# Shaping a minibinder to the strands and loops of Gar1

The site considered here, on the H/ACA RNA-protein complex protein Gar1 of Ignisphaera aggregans, poses a problem of mixed chemistry. Its strands expose aliphatic side chains alongside acidic ones, and the adjoining loops carry both positive and negative charges. A binder must cover the nonpolar surface without stripping water from polar groups and leaving them unpaired.

The target sequence is: MRTFSSLGPVEIVTKSKLILVKLDSSRNIPEIGSIVTDANGNYIGKIMDIIGPIDRAYAVIKPRSYAMLSSIKTSTVLFYRPRIQQKYCTSRGKRK

The starting minibinder, 89 residues long, is: MKKEDFENMSLDEFVEAIIDLLDKEISKNGLYFYKSIALEIAAGRDADFFIEAYRRFKKRFPELIFHKPKSKNLKEYAEIYKEIFEKNQ

All structures and binding effects described here are inferred by computation, not observed in experiments.

At the start, binder helix 4 lays Ile80, Tyr81 and Ile84 against a patch formed by Gar1 Leu18, Leu20, Ile51 and Tyr58, while helix 2 meets the Gar1 loop from Gly52 to Arg56. Each variant is made from, and compared with, the best design so far, called the reference. Target residues are labelled Gar1; all others belong to the binder.

## The polar rim and its neighbours

The first variant combines His67→Ser and Lys87→His, and the predicted effect on binding is stabilizing. Loop residue 67 trades packing against Gar1 Ile32 for a hydrogen bond to Gar1 Asp49. His87 keeps the lysine's contacts with Gar1 Glu11 and Ile12 and adds a hydrogen bond to that glutamate, while Glu79 gains one to Gar1 Ser16. Supplying donors to the target's carboxylates plausibly helps, and both mutations enter the reference.

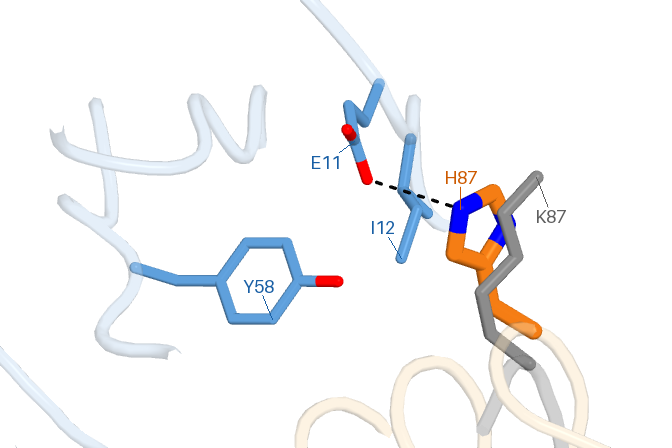
Lys87→His beside Gar1 Glu11, Ile12 and Tyr58, with the old side chain gray, the new one orange and target residues blue. In every panel, a dashed line is a polar contact in that particular model; the discussion ignores those that don't recur across predictions.

Carrying Glu40→Phe, Tyr77→Gln and Glu79→Lys, the binder is predicted to be severely impaired in binding. In the reference, Glu40 forms a salt bridge with Gar1 Arg56, Tyr77 hydrogen-bonds to Gar1 Asp49, and Glu79 to Gar1 Ser16. Phenylalanine cannot form that bridge, but the variant cannot be placed reliably on the target, and no single mutation can be blamed.

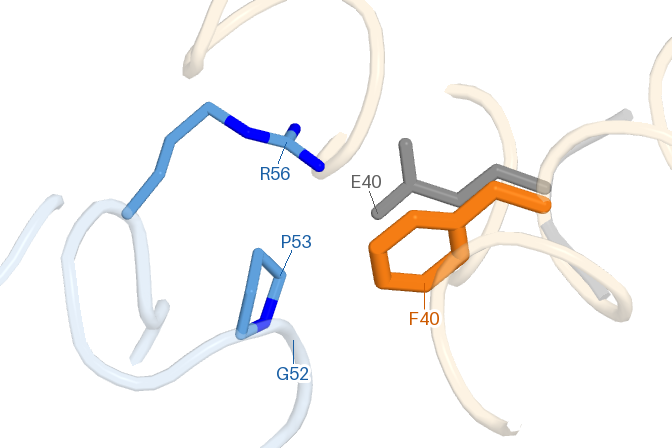
Glu40→Phe, overlaid on the reference pose, near Gar1 Gly52, Pro53 and Arg56.

With Asn29→Asp, Glu76→Asp and Tyr81→Arg, modelled affinity appears far lower than the reference's. The original residues rest against Gar1 Ile54, Leu18 and Ile51, respectively. The new contacts are uncertain, though added charges and a shortened side chain probably suit these aliphatic partners poorly.

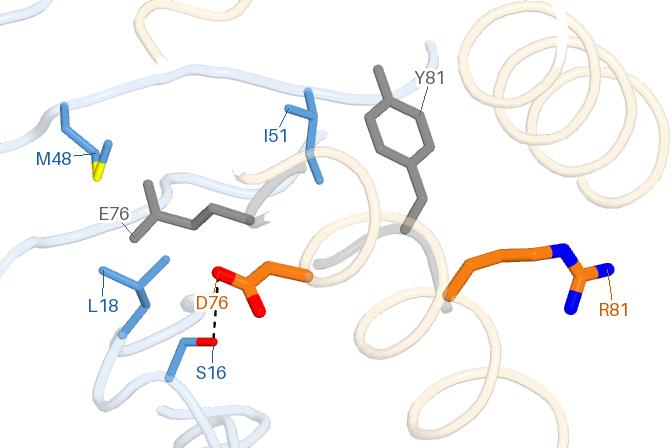
Glu76→Asp and Tyr81→Arg with Gar1 Ser16, Leu18, Met48 and Ile51.

As for Glu79→Asp with His87→Tyr, predicted binding ends up much worse, with no dependable pose. The shorter aspartate may fall short of Gar1 Ser16, and the larger tyrosine may fail to reproduce histidine's hydrogen bond to Gar1 Glu11.

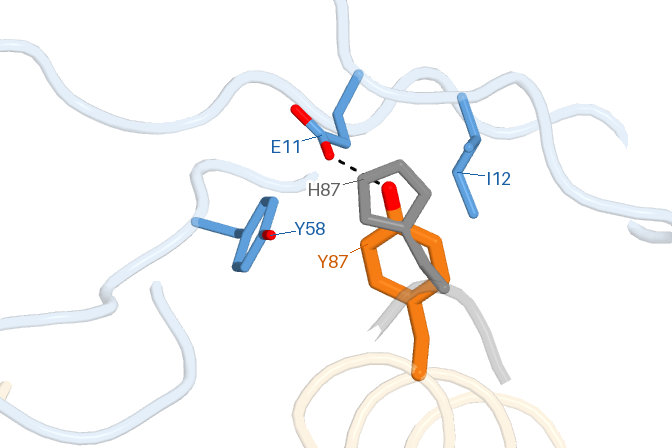
His87→Tyr beside Gar1 Glu11, Ile12 and Tyr58.

Once Glu86→Gln is made, the binder is expected to grip Gar1 more loosely than the reference does. Neither side chain touches the target consistently, yet the pose shifts: Ser36 leaves Gar1 Gly52, Ile80 leaves Gar1 Val60, and Glu79 loses a hydrogen bond to Gar1 Ser16. Removing this charge from helix 4 seems to act indirectly.

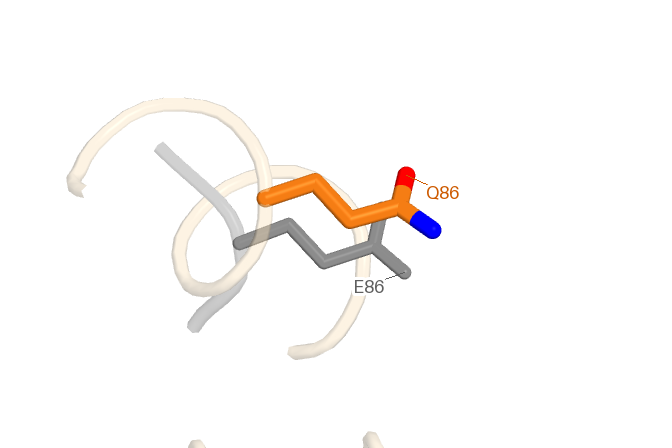
Glu86→Gln, with no Gar1 residue near enough to draw.

## The hydrophobic patch and its borders

For Tyr32→Glu, Glu40→His and Ile84→Phe together, the computed verdict is strongly destabilizing for binding. Tyr32 has no persistent contact in this reference, but Glu40 pairs with Gar1 Arg56, and Ile84 nestles among Gar1 Leu20, Ile51 and Tyr58. Without a trustworthy model of the complex, a lost salt bridge and crowding by the phenyl ring remain conjectures.

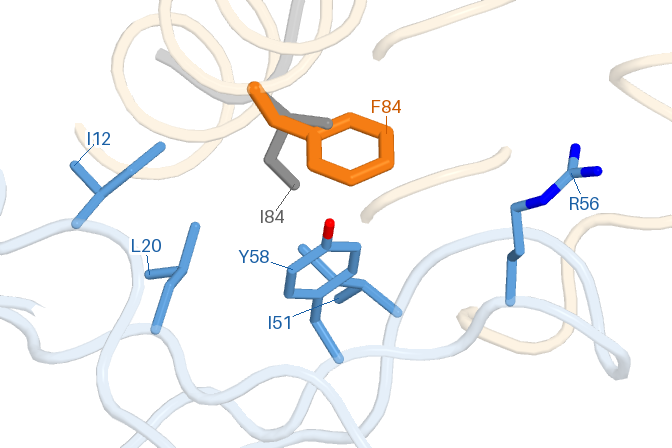
Ile84→Phe among Gar1 Leu20, Ile51 and Tyr58.

Carrying Asp23→Glu, Phe33→Tyr and Glu83→Asp, the binder shows improved predicted binding. Residue 23, in helix 1, stays out of the interface. In helix 2, Tyr33 keeps the ring's contact with Gar1 Pro53 and extends to Gar1 Asp55. In helix 4, Asp83 preserves the packing against Gar1 Thr14 and the hydrogen bond to the Gar1 Lys15 backbone, and adds a salt bridge to that lysine. These gains may outweigh the loss of a Glu79 hydrogen bond to Gar1 Ser16 and of Ile80's contact with Gar1 Val60. All three mutations are carried forward.

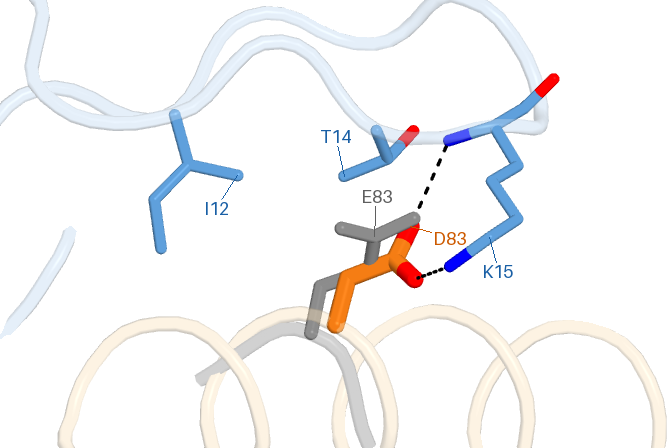
Glu83→Asp beside Gar1 Ile12, Thr14 and Lys15.

The variant with Glu40→Asp, Ser67→Pro and Ile84→Arg appears, by computation, to have far lower affinity than this new reference. Its placement is unresolved, but each mutation has a possible cost. Aspartate has less reach toward Gar1 Arg56, proline lacks a hydroxyl for Gar1 Asp49, and arginine brings charge into the nonpolar patch.

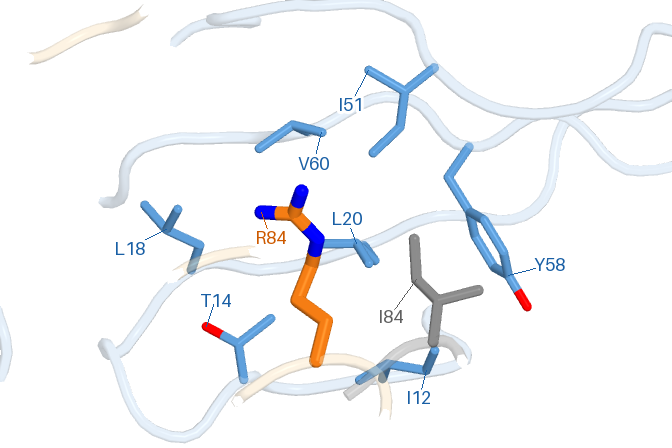
Ile84→Arg, overlaid on the reference pose, among Gar1 Leu18, Leu20, Ile51 and Tyr58.

As for Ile80→Arg with Ile84→Leu, the design is predicted to bind much worse, and no reliable arrangement emerges. Arginine replaces a hydrophobic partner of Gar1 Leu18, while leucine alters the branching presented to Gar1 Leu20, Ile51 and Tyr58. Whether leucine alone would be tolerated is unknown.

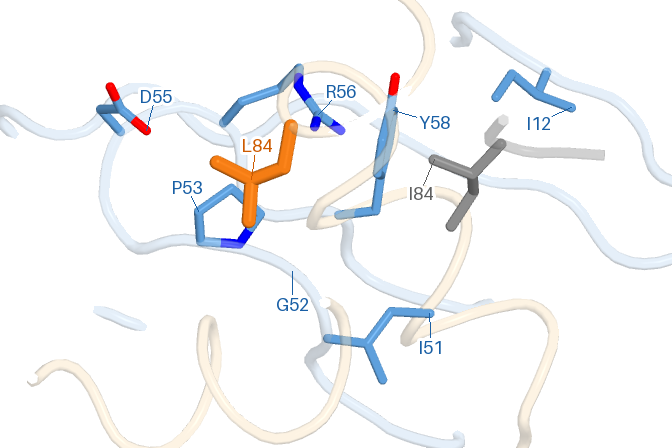
Ile84→Leu, overlaid on the reference pose, near Gar1 Ile12, Ile51 and Tyr58.

Once Ile80→Phe, Asp83→Trp and Asn88→Lys are made, the expected grip is far looser, and the geometry is in doubt. Phenylalanine adds bulk by Gar1 Leu18, and tryptophan removes the charge paired with Gar1 Lys15. Asn88 lies against Gar1 Arg56 and hydrogen-bonds to Gar1 Tyr58, so a lysine there may be repelled by the arginine.

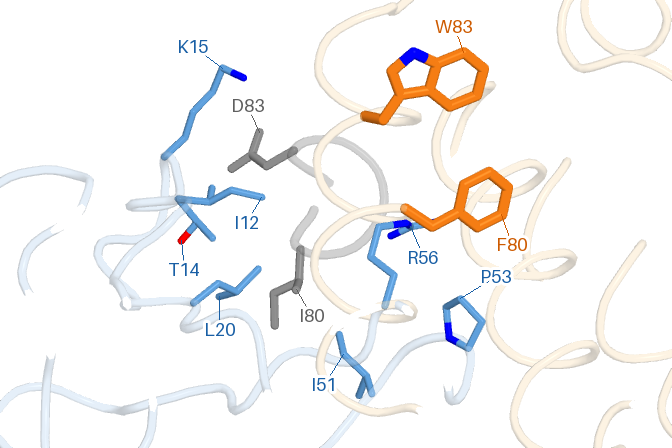
Ile80→Phe and Asp83→Trp, overlaid on the reference pose, with Gar1 Thr14, Lys15, Leu20 and Ile51.

## The binder's loops and the flanks of helix 4

The next variant carries Glu79→Arg alone, and its predicted effect on binding is strongly destabilizing. Glu79 only grazes Gar1 Ser16 in the reference, and arginine finds no lasting partner. Asn88 loses its hydrogen bond to Gar1 Tyr58, while Phe66 gains contact with Gar1 Ile50. Charge reversal near Gar1 Lys15 may contribute, but the contacts hardly explain so large an effect.

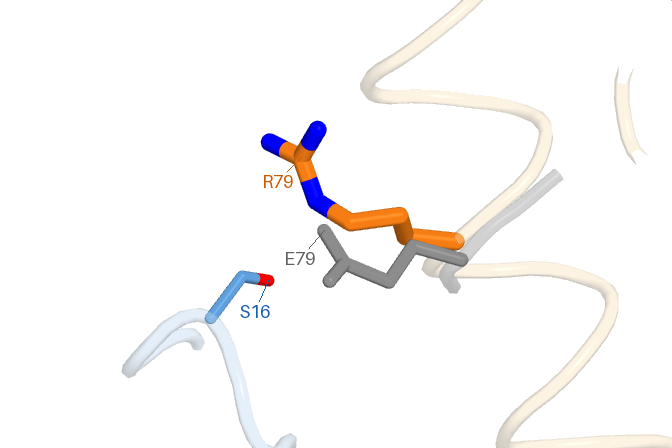
Glu79→Arg beside Gar1 Ser16.

Carrying Pro69→Met, the binder is greatly improved in modelled binding. Neither residue at this loop position makes a sustained contact with the target. Its neighbour Lys68, however, now lies against Gar1 Ile32 and Asp49 and hydrogen-bonds to that aspartate through its own backbone. Removing proline's ring constraint plausibly lets the loop settle onto the target. Met69 joins the reference.

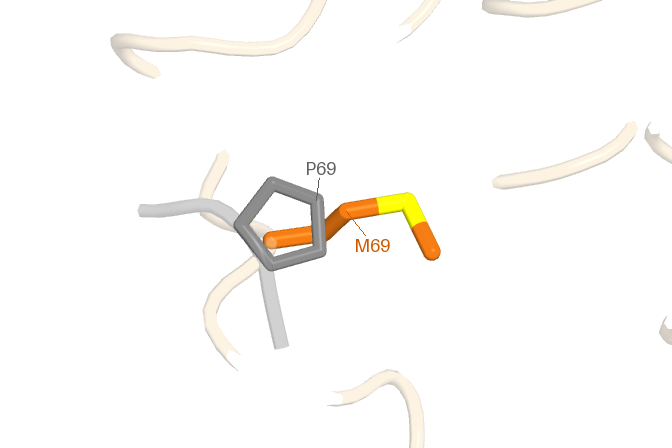
Pro69→Met, with no Gar1 residue near enough to draw.

The His87→Ile variant's computed affinity appears far lower than that of the updated reference. Isoleucine cannot hydrogen-bond to Gar1 Glu11, and its β-branched shape may fit poorly beside Gar1 Ile12, although the pose is too uncertain to tell.

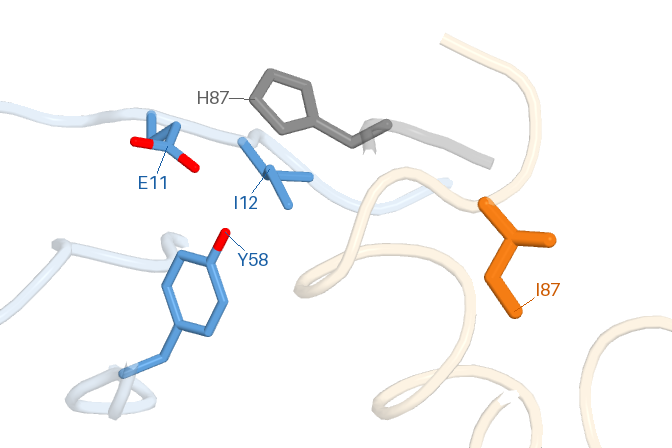
His87→Ile, overlaid on the reference pose, beside Gar1 Glu11, Ile12 and Tyr58.

As for Lys3→Arg with Glu86→Gln, predicted binding ends up worse. Loop residue 3 has no regular target partner in either form. In this reference Glu86 forms a salt bridge with Gar1 Lys15, which glutamine merely brushes. Tyr32 also loses its hydrogen bond to the Gar1 Gly52 backbone and its packing against Gar1 Ile54. The bridge may matter, but is unlikely to be the whole explanation, since Glu86→Gln is also unfavorable in the earlier reference that lacks it.

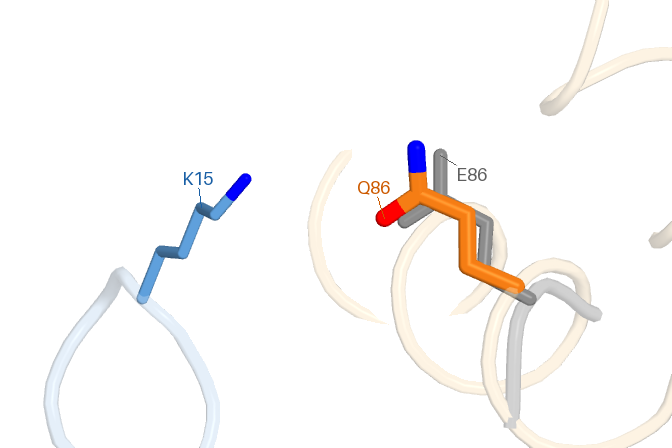
Glu86→Gln beside Gar1 Lys15.

Once Ile26→Pro is made, the binder is expected to hold Gar1 about as tightly as the reference does. This loop position remains outside the interface. Tyr33 gains a hydrogen bond to Gar1 Asp55 without evident benefit, and the mutation is not retained.

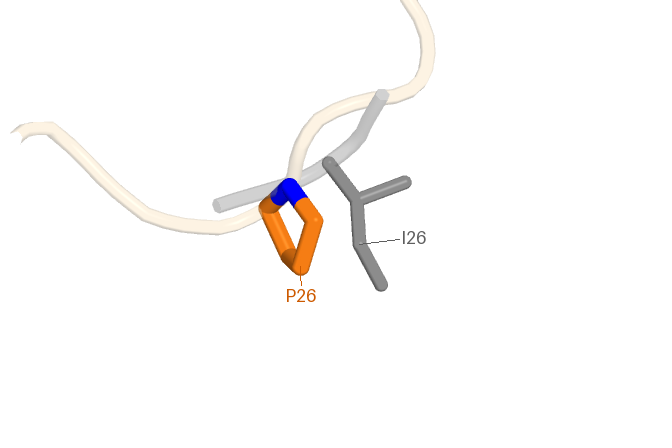
Ile26→Pro, with no Gar1 residue near enough to draw.

## The C-terminal end of helix 4

For His87→Lys, which restores the starting residue, the computed verdict is destabilizing for binding. Lysine still lies against Gar1 Glu11 and Ile12, but the hydrogen bond disappears. This isolated reversion suggests that a well-placed imidazole serves the glutamate better than a flexible positive charge.

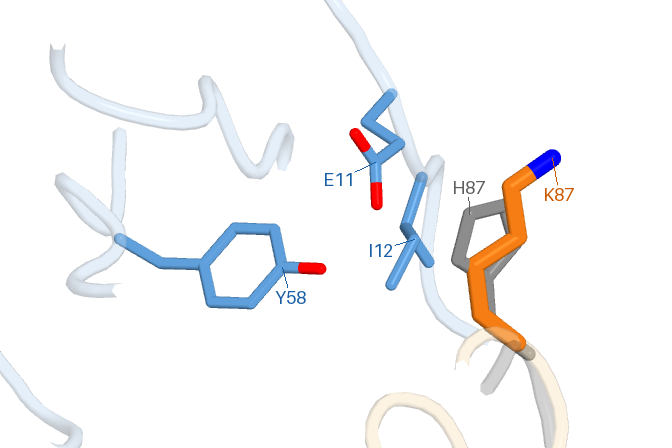
His87→Lys beside Gar1 Glu11, Ile12 and Tyr58.

Carrying Tyr32→Met and His87→Met, the binder is impaired in predicted binding. Met32 gives up tyrosine's hydrogen bond to Gar1 Gly52 and its contact with Gar1 Ile54. Met87 touches Gar1 Glu11, Ile12 and now Tyr58, but forms no hydrogen bond. The extra packing apparently fails to repay these losses.

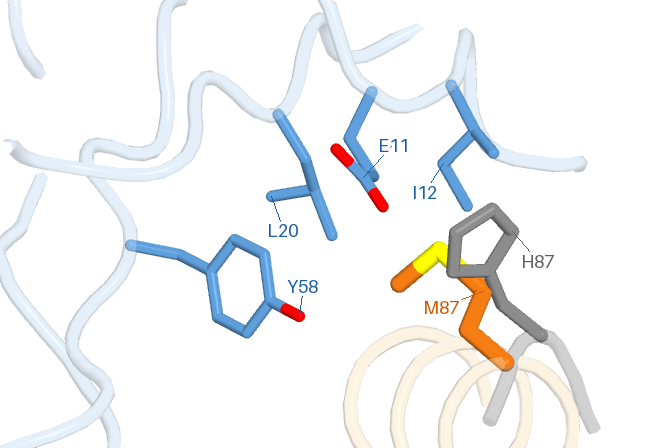
His87→Met among Gar1 Glu11, Ile12, Leu20 and Tyr58.

With Phe14→Lys, Lys70→Leu and Glu86→Gln, modelled affinity seems far lower, and no credible bound geometry results. Of the original residues, only Glu86 engages the target, through Gar1 Lys15. Replacing Phe14 in helix 1 with a charge might disturb the binder's own fold, but that cannot be separated from the other mutations.

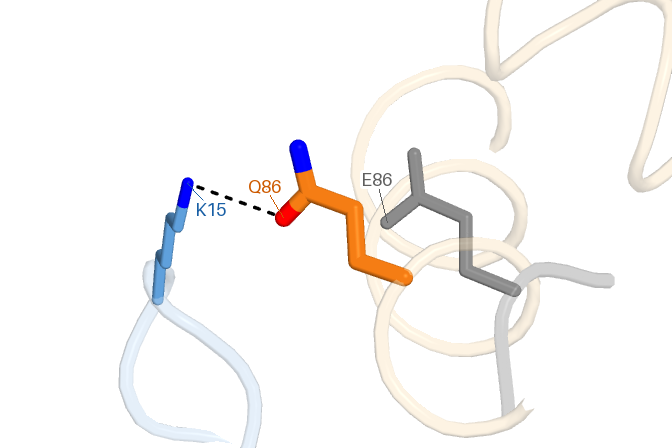
Glu86→Gln near Gar1 Lys15.

## The interface as a whole

The best design overall carries Asp23→Glu, Phe33→Tyr, His67→Ser, Pro69→Met, Glu83→Asp and Lys87→His. Its interface is modelled with confidence, and it is predicted to bind far better than the starting design.

Its sequence is: MKKEDFENMSLDEFVEAIIDLLEKEISKNGLYYYKSIALEIAAGRDADFFIEAYRRFKKRFPELIFSKMKSKNLKEYAEIYKDIFEHNQ

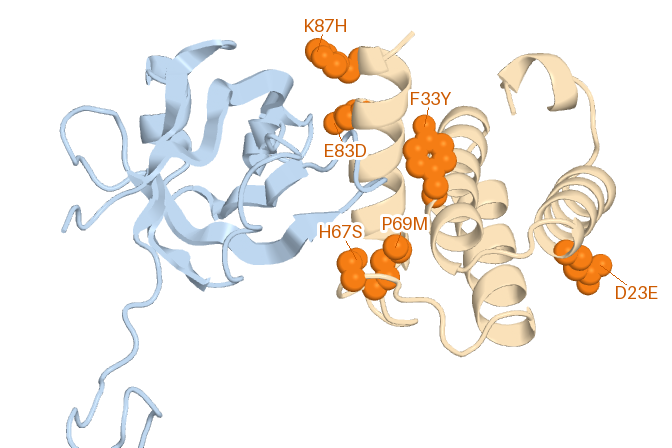
The final complex, with Gar1 pale blue, the binder pale orange and side chains that differ from the start as orange spheres.

The predictions favor keeping Ile80, Tyr81 and Ile84 over the nonpolar strands, surrounded by closely matched polar groups. These are acids at binder positions 83 and 86 for Gar1 Lys15, Glu40 for Gar1 Arg56, His87 for Gar1 Glu11, and the hydroxyls of Ser67 and Tyr77 for Gar1 Asp49. They also favor tyrosines at 32 and 33 against the Gar1 loop around Pro53, and methionine over proline at 69, which appears to bring Lys68 into the interface.

Single mutations argue against arginine at 79, glutamine at 86, and isoleucine or lysine at 87. Variants that put charge or extra bulk on the hydrophobic patch, or replace Glu40, are also predicted to bind much more weakly, although that evidence comes only from combined mutations.